Substitutions in a nanobody against a PRC-barrel domain-containing protein

A tryptophan, seated beside an arginine in a helical stretch, was the landmark of the site studied on this PRC-barrel domain-containing protein, with strands and loops making up the rest. All structures and binding outcomes described here were computed, and none was measured.

Target sequence: MVSMLAEITELYDTKVYSDKGILIGAVKDIILDTDEQSIYGLYIENTNQDLVEGGSAISIPFRWIKAVGEIILLKKFPQKVKVPQTKDEI

Starting nanobody: EVQLVESGGGLVQPGGSLRLSCAASGFDSSIPSDIGWVRRAPGKGEELVARLDPLIGSTSYADSVKGRFTISADISKNTAYLQMNSLRVEDTAVYYCARSPVVRLSRGPQWQYWGQGTLVTVSS

Predicted structure:
Amino acid sequence: MVSMLAEITELYDTKVYSDKGILIGAVKDIILDTDEQSIYGLYIENTNQDLVEGGSAISIPFRWIKAVGEIILLKKFPQKVKVPQTKDEI
Amino acid sequence: EVQLVESGGGLVQPGGSLRLSCAASGFDSSIPSDIGWVRRAPGKGEELVARLDPLIGSTSYADSVKGRFTISADISKNTAYLQMNSLRVEDTAVYYCARSPVVRLSRGPQWQYWGQGTLVTVSS
Repeated sequence: MVSMLAEITELYDTKVYSDKGILIGAVKDIILDTDEQSIYGLYIENTNQDLVEGGSAISIPFRWIKAVGEIILLKKFPQKVKVPQTKDEI
Repeated sequence: EVQLVESGGGLVQPGGSLRLSCAASGFDSSIPSDIGWVRRAPGKGEELVARLDPLIGSTSYADSVKGRFTISADISKNTAYLQMNSLRVEDTAVYYCARSPVVRLSRGPQWQYWGQGTLVTVSS
């Protein structure tokens, strides 16, 4: 038995770090996958411009998470992320 | 512009094997993307058969194909593959290659880019 709902509110504002220990940003929201009836991942705002082009808000999948505690540590994060432009994403 | 083109479908006997390919073009390699294979069988909805996250090497498979199908990718050729072994009649379907950026600005459907599909028929 998994007590999944008890931990969602603890994730908000938690700082997220890359696999190299570099701050990426803080959790703003949790993204659901309604087709799979599951949690997709984290929505992160105020991202580190050294890692995310333009400091854009991003969403990342839960499977990238290595550890959750007082901070969130990722298994891997690209050296520099370019976020797709919206016209190619729609 | 983004394009996904599947190939490798065809007619095969039960117990046989096929390898599907999905050539991608127009993708920016600095944008991490999930790769998926989705199938649609007659009288059934869509089924996500396999997913690959090339960044972390994570895969997942539908229970119906576990142990028989393997998703892989050749990043240098921008091509994904689905190796289908021990094929069964119920694997008969149109197989679609799909991709979506893993890091996204907005919410939306999980799979943003789709190929045209390739037909796999498993029959005696």

Numbering runs sequentially along each chain and follows no antibody scheme. Each step made one or more substitutions in the parent, meaning the best design up to that point, within the binding loops CDR1, CDR2 and CDR3. The first parent was the starting nanobody, which could not be placed reliably on the target.

Step 1. R107H, in CDR3, was predicted to be neutral. The histidine found no consistent partner on the target, and because the parent had no dependable binding geometry, there were no arginine contacts to compare it with. R107 stayed.

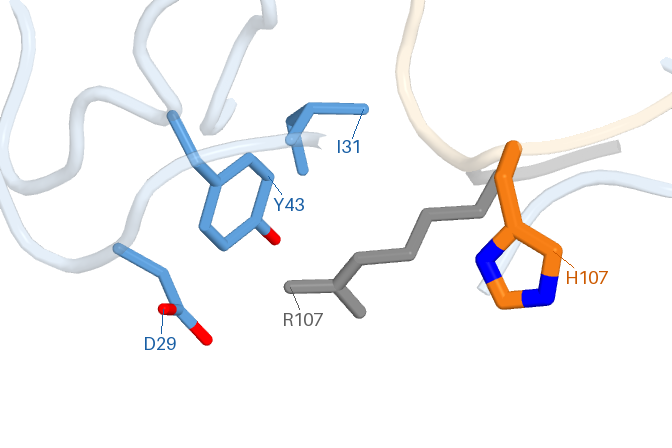
R107H is shown near target D29, I31 and Y43, with the old side chain in gray, the new one in orange and target residues in blue. These views use one predicted model apiece and draw its polar contacts as dashes; some don't hold up in repeat predictions, and the text doesn't count them.

Step 2. V103W and Y113H, made together in CDR3, were disfavored by the calculation. One greatly enlarged a hydrophobic side chain and the other introduced a smaller, more polar ring. Neither parent nor variant settled convincingly on the target, so contacts could not explain the loss, and both substitutions were dropped.

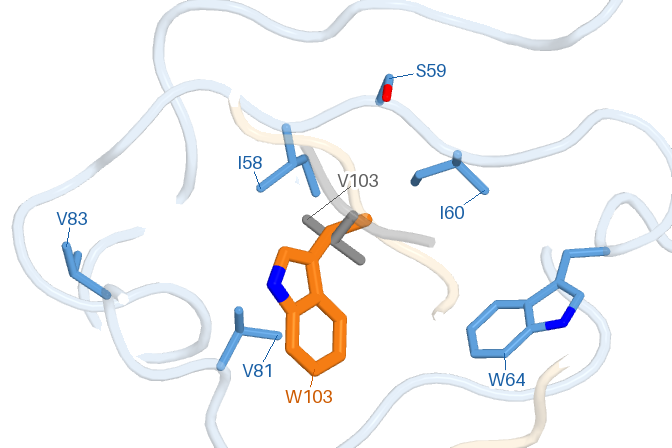
V103W is shown among target I58, I60, W64, V81 and V83.

Step 3. With D53T in CDR2, computed binding went down. Threonine removed a negative charge and added a branch close to the backbone, but the nanobody's placement was uncertain before and after, leaving the cause open. D53 was retained.

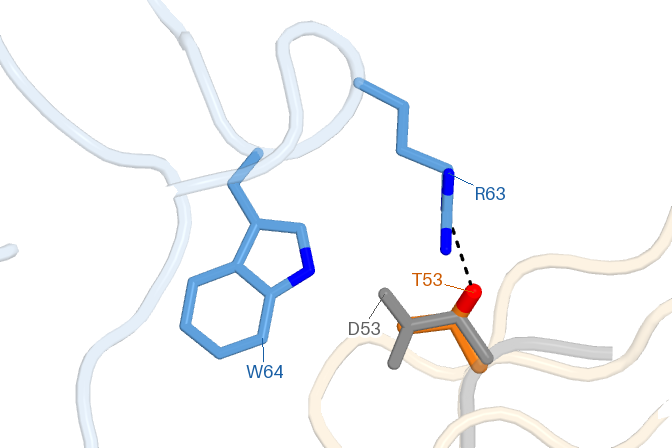
D53T is shown beside target R63 and W64.

Step 4. I31E, in CDR1, left computed binding about where it was. The glutamate only grazed target K82, and despite their opposite charges the two formed no salt bridge. The starting nanobody remained the parent.

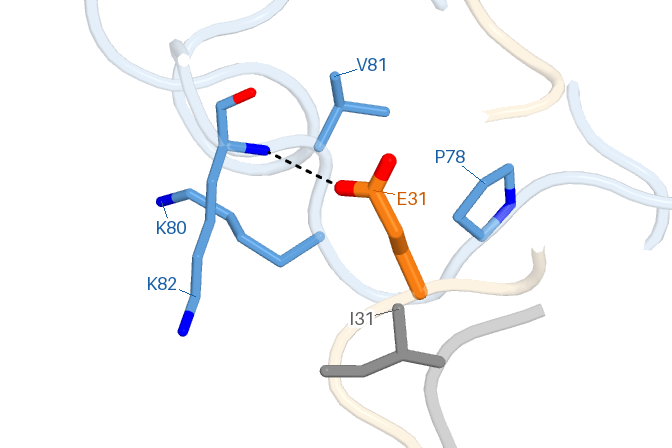
I31E is shown near target P78, K80, V81 and K82, with the old binder superimposed on the new pose.

Step 5. S58E in CDR2 and S106G in CDR3 were together predicted to stabilize the complex. The nanobody now took up a defined position, with E58 lying against target R63 in a salt bridge and G106 hydrogen-bonding, main chain to main chain, with target A57 and S59. Having no side chain, glycine may have let CDR3 approach the target strand closely enough to pair with it. The credit could not be divided between the substitutions, and both passed into the new parent.

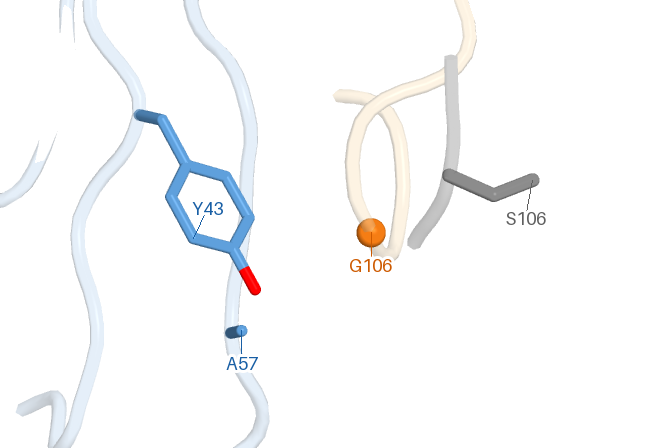
S106G is shown next to target Y43 and A57.

Step 6. I56Y, in CDR2, was predicted to be strongly deleterious. The isoleucine had rested against target R63 and W64, whereas the tyrosine variant lost any reliable placement. The space beside the target helix may have been too tight for a long, rigid ring. I56 was kept.

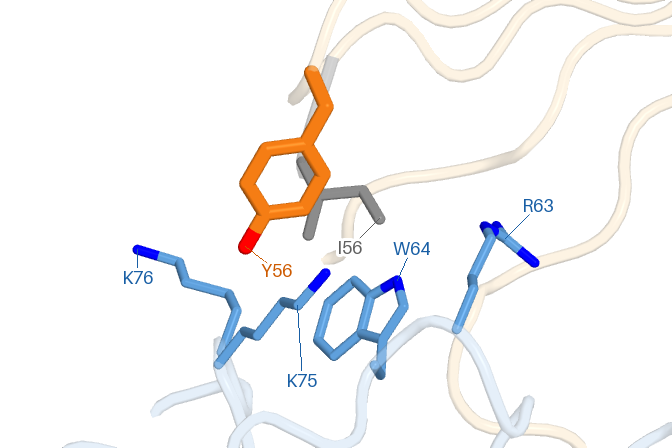
I56Y is shown with target R63, W64, K75 and K76.

Step 7. When D34W in CDR1 was combined with G106Y in CDR3, computed binding fell sharply. In the parent, D34 had formed a salt bridge with target R63, and G106 had bonded to the backbone of target A57 and S59. With large aromatic residues at both positions, no clear binding geometry remained. Lost charge pairing, crowding at the strand or both could have been responsible, and the pair was discarded.

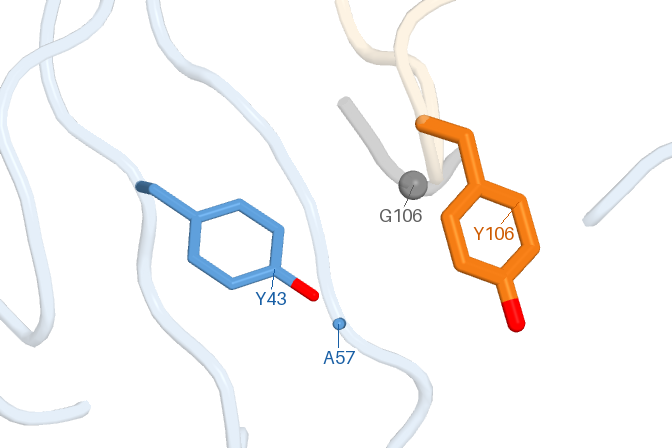
G106Y is shown alongside target Y43 and A57.

Step 8. L55Y, in CDR2, improved the modelled interface greatly. Like the leucine, the tyrosine lay against target W64 and K76, but it added a backbone hydrogen bond to K76, and nanobody P32 came into contact with W64 too. A flat ring plausibly suited this surface, since it can lie against both a tryptophan and the hydrocarbon stem of a lysine. This substitution was made alone, so the gain belonged to it, and the variant became the parent.

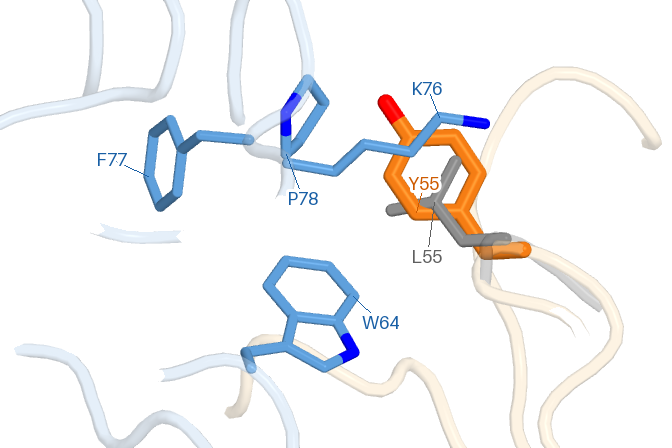
L55Y is shown among target W64, K76, F77 and P78.

Step 9. I31D, in CDR1, was predicted to destabilize the complex. Neither residue held a lasting contact with the target, yet nanobody Y55 lost its hydrogen bond to target K76, and nanobody V103 parted from target I60. The effect seemed indirect, and local contacts did not explain it, particularly as glutamate here had been neutral in an earlier parent. I31 stayed.

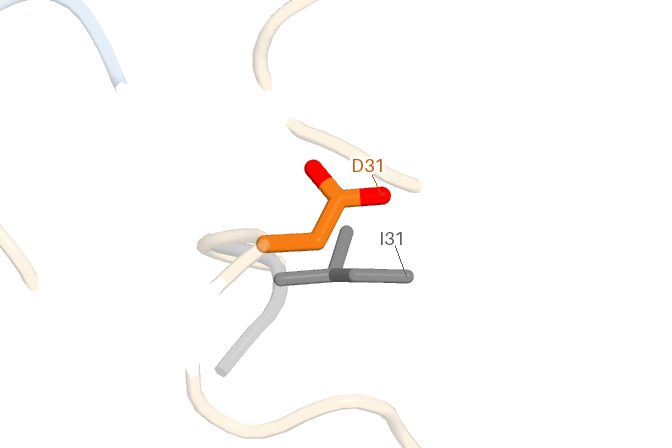
I31D is shown with no target residue near enough to draw.

Step 10. The calculation strongly disfavored R51D in CDR2 paired with G106I in CDR3. Nanobody R51 had sat against target R63, one positive charge near another, so an aspartate might have been expected to help. However, isoleucine put a branched side chain where glycine had bonded to target A57 and S59, and the variant could no longer be positioned with confidence. Obstruction at the strand was a plausible cause, though the charge reversal could not be judged separately. Neither substitution was kept.

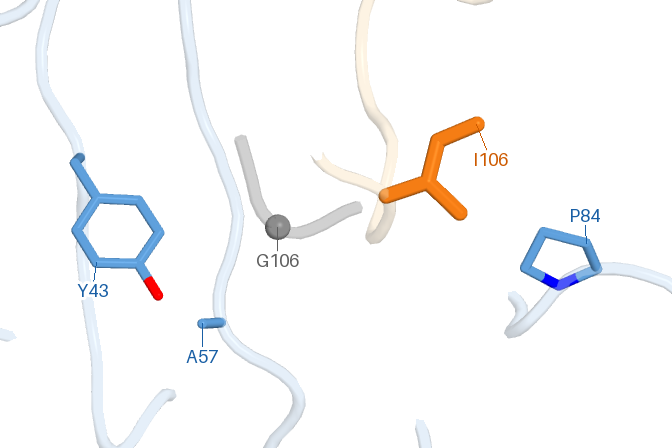
G106I is shown near target Y43, A57 and P84, with the variant superimposed on the earlier design's pose.

Step 11. With R51W in CDR2 and R107L in CDR3, the modelled interface deteriorated. W51 still touched target R63, now without the like charge. L107 kept contact with target Y43 and reached target I31, but gave up the arginine's salt bridge to target D29. The hydrogen bond from nanobody Y55 to target K76 and the contact of nanobody V103 with target I60 also disappeared. These losses may have outweighed any relief from repulsion, and both arginines remained.

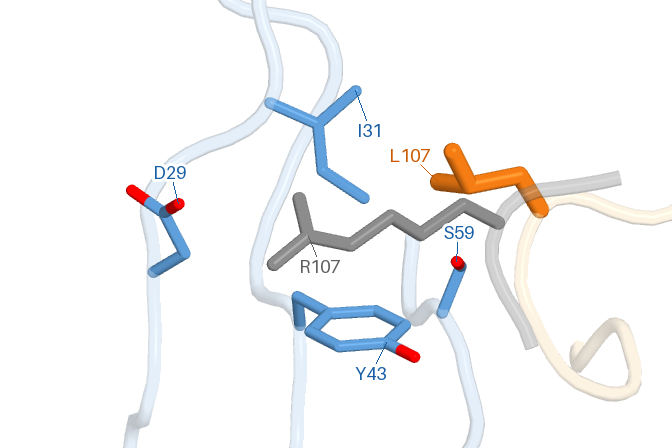
R107L is shown with target D29, I31, Y43 and S59.

Step 12. Y55F in CDR2 and L105I in CDR3 were jointly predicted to be beneficial. F55 preserved the tyrosine's contacts with target W64 and K76, including the backbone hydrogen bond, and extended them to F77 and P78. I105 held on to target V83 but not P84, and nanobody V103 lost touch with target F77. Without its hydroxyl, the ring may have settled further into this nonpolar patch, although neither substitution was tested alone. Both were carried into the new parent.

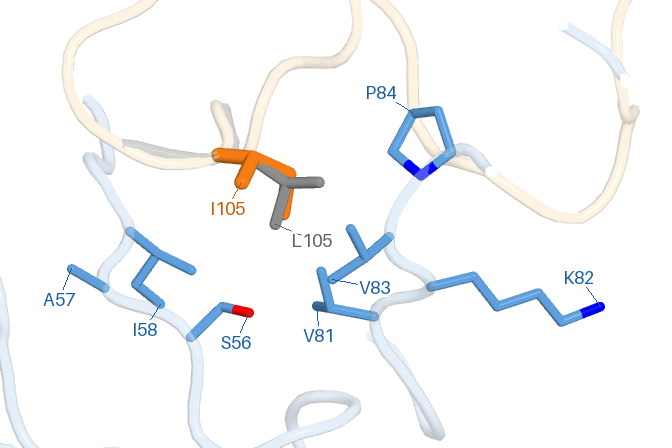
L105I is shown near target A57, I58, V81, V83 and P84.

Step 13. G106L, in CDR3, sent computed binding steeply down. The hydrogen bonds from this position to target A57 and S59 vanished, and the leucine merely brushed target T86. Nanobody I56, V103 and R104 lost their packing against target K76, P78 and Y40, respectively, and new contacts from nanobody P101 and V102 did not compensate. This single substitution supported the inference that backbone pairing left little room for a side chain, in line with the serine, tyrosine and isoleucine variants. G106 was retained.

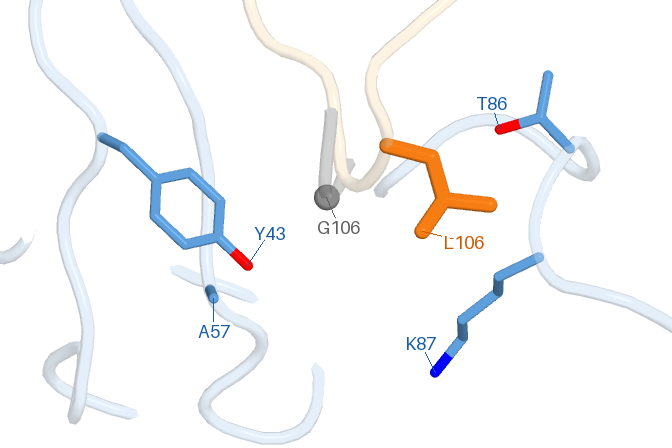
G106L is shown with target Y43, A57, T86 and K87.

Step 14. F55V in CDR2 together with V102M in CDR3 was predicted to destabilize the complex severely. V55 still reached target W64, K76 and P78, but lost F77 and the hydrogen bond to K76. M102 touched target P61 and W64, as valine had, while nanobody I56, V103 and R104 each shed a packing contact. The changes pointed toward the missing aromatic ring without clearing the methionine, and the parent stood.

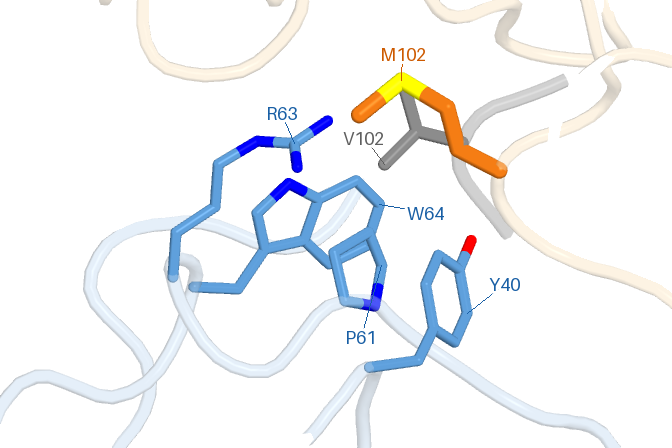
V102M is shown beside target Y40, P61, R63 and W64.

Step 15. Under R51H in CDR2 and V103G in CDR3, the modelled interface deteriorated badly. V103 had nestled among target I58, I60, W64, P78 and V81, whereas glycine only skimmed I58 and V83, and H51 hardly reached target R63. The nanobody shifted, bringing its I31 against target K82 and P84, while its I105 left target V83 and its G106 lost the main-chain pairing with target S59. Emptying a hydrophobic pocket was the likelier cause, though H51 may have contributed. The variant was set aside.

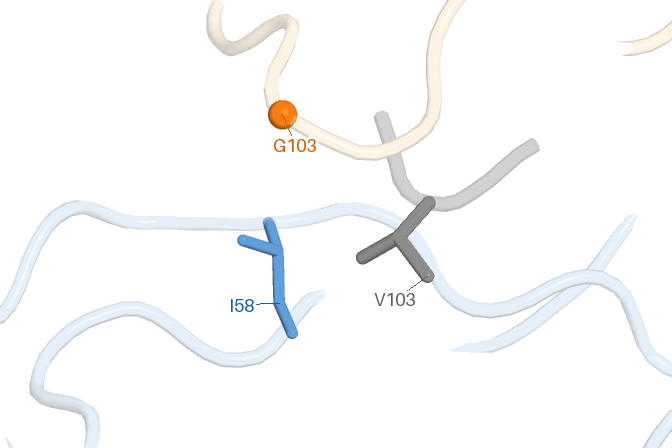
V103G is shown near target I58, with the old binder superimposed on the new pose.

Step 16. V102L, in CDR3, was neither favored nor disfavored by the calculation. Leucine stayed against target W64 but lost target P61, and nanobody P32 no longer met target P78. The position apparently tolerated a somewhat larger aliphatic side chain without profiting from it, so V102 was kept.

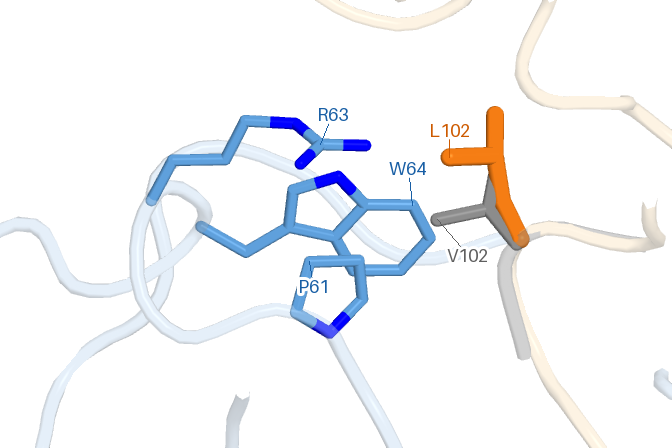
V102L is shown next to target P61, R63 and W64.

Step 17. S30K and P32L, both in CDR1, were predicted to be highly deleterious. S30 had lightly touched target K82, and P32 had rested on target W64 and P78, but neither replacement made a persistent contact. Proline may have both supplied a compact packing surface and held the loop in shape, while lysine may have been repelled by K82. The two effects could not be separated, and neither substitution was adopted.

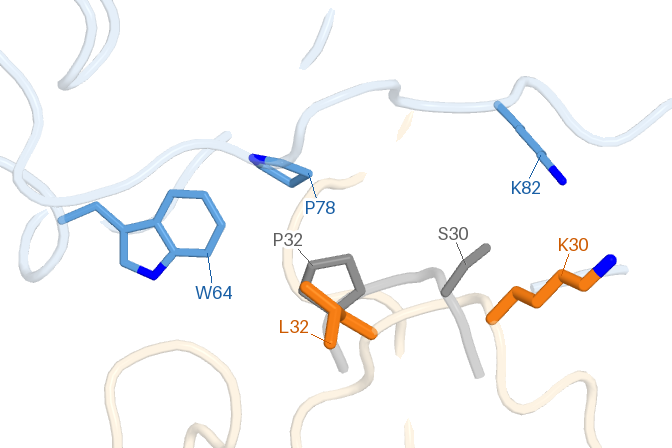
P32L and S30K are shown with target W64, P78 and K82.

The best design overall was the parent established in step 12, which differed from the start by L55F, S58E, L105I and S106G. Its computed binding was far better than that of the starting nanobody, and its interface was predicted with moderate confidence.

Final nanobody: EVQLVESGGGLVQPGGSLRLSCAASGFDSSIPSDIGWVRRAPGKGEELVARLDPFIGETSYADSVKGRFTISADISKNTAYLQMNSLRVEDTAVYYCARSPVVRIGRGPQWQYWGQGTLVTVSS

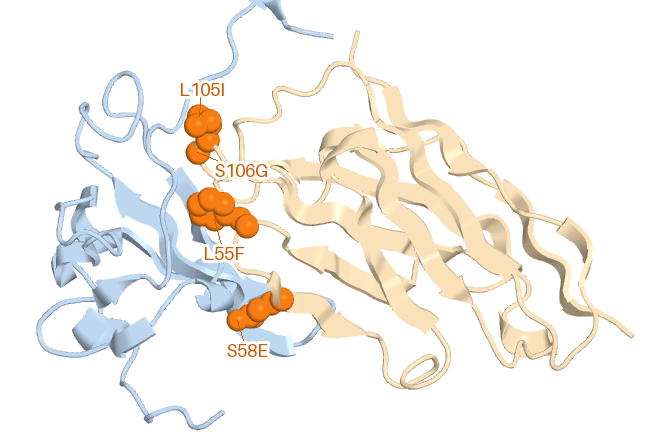
The whole final complex is shown with the target in pale blue, the nanobody in pale orange and the side chains that differ from the start as orange spheres.

Taken together, the predictions favored a binder that surrounded target W64 with nonpolar side chains. Nanobody position 55 did best with an aromatic ring, and phenylalanine there also covered target K76, F77 and P78. Nanobody P32, I56, V102 and V103 completed the cluster, with V103 reaching target I58, I60 and V81, and with leucine tolerated at 102. Along the target strand, the calculation favored glycine at nanobody position 106, whose backbone paired with target A57 and S59. Beside it, nanobody R104 bonded to target S59 and Y40, and nanobody I105 rested on target V83.

Charge pairs completed the modelled interface. Nanobody D34 and D53 formed salt bridges with target R63, nanobody E58 paired with target K75 in the final complex, and nanobody R107 with target D29. Nanobody R51 stayed close to target R63 despite their like charges, but it was never replaced on its own, so its value remained unsettled.

The clearest things to avoid in the binder, according to the predictions, were a bulky side chain at 106, tyrosine at 56, threonine in place of the acid at 53 and aspartate at 31. With less certainty, because the substitutions came in pairs, they also argued against removing the ring at 55, greatly shrinking or enlarging V103, replacing P32, or giving up the salt bridges of D34 and R107.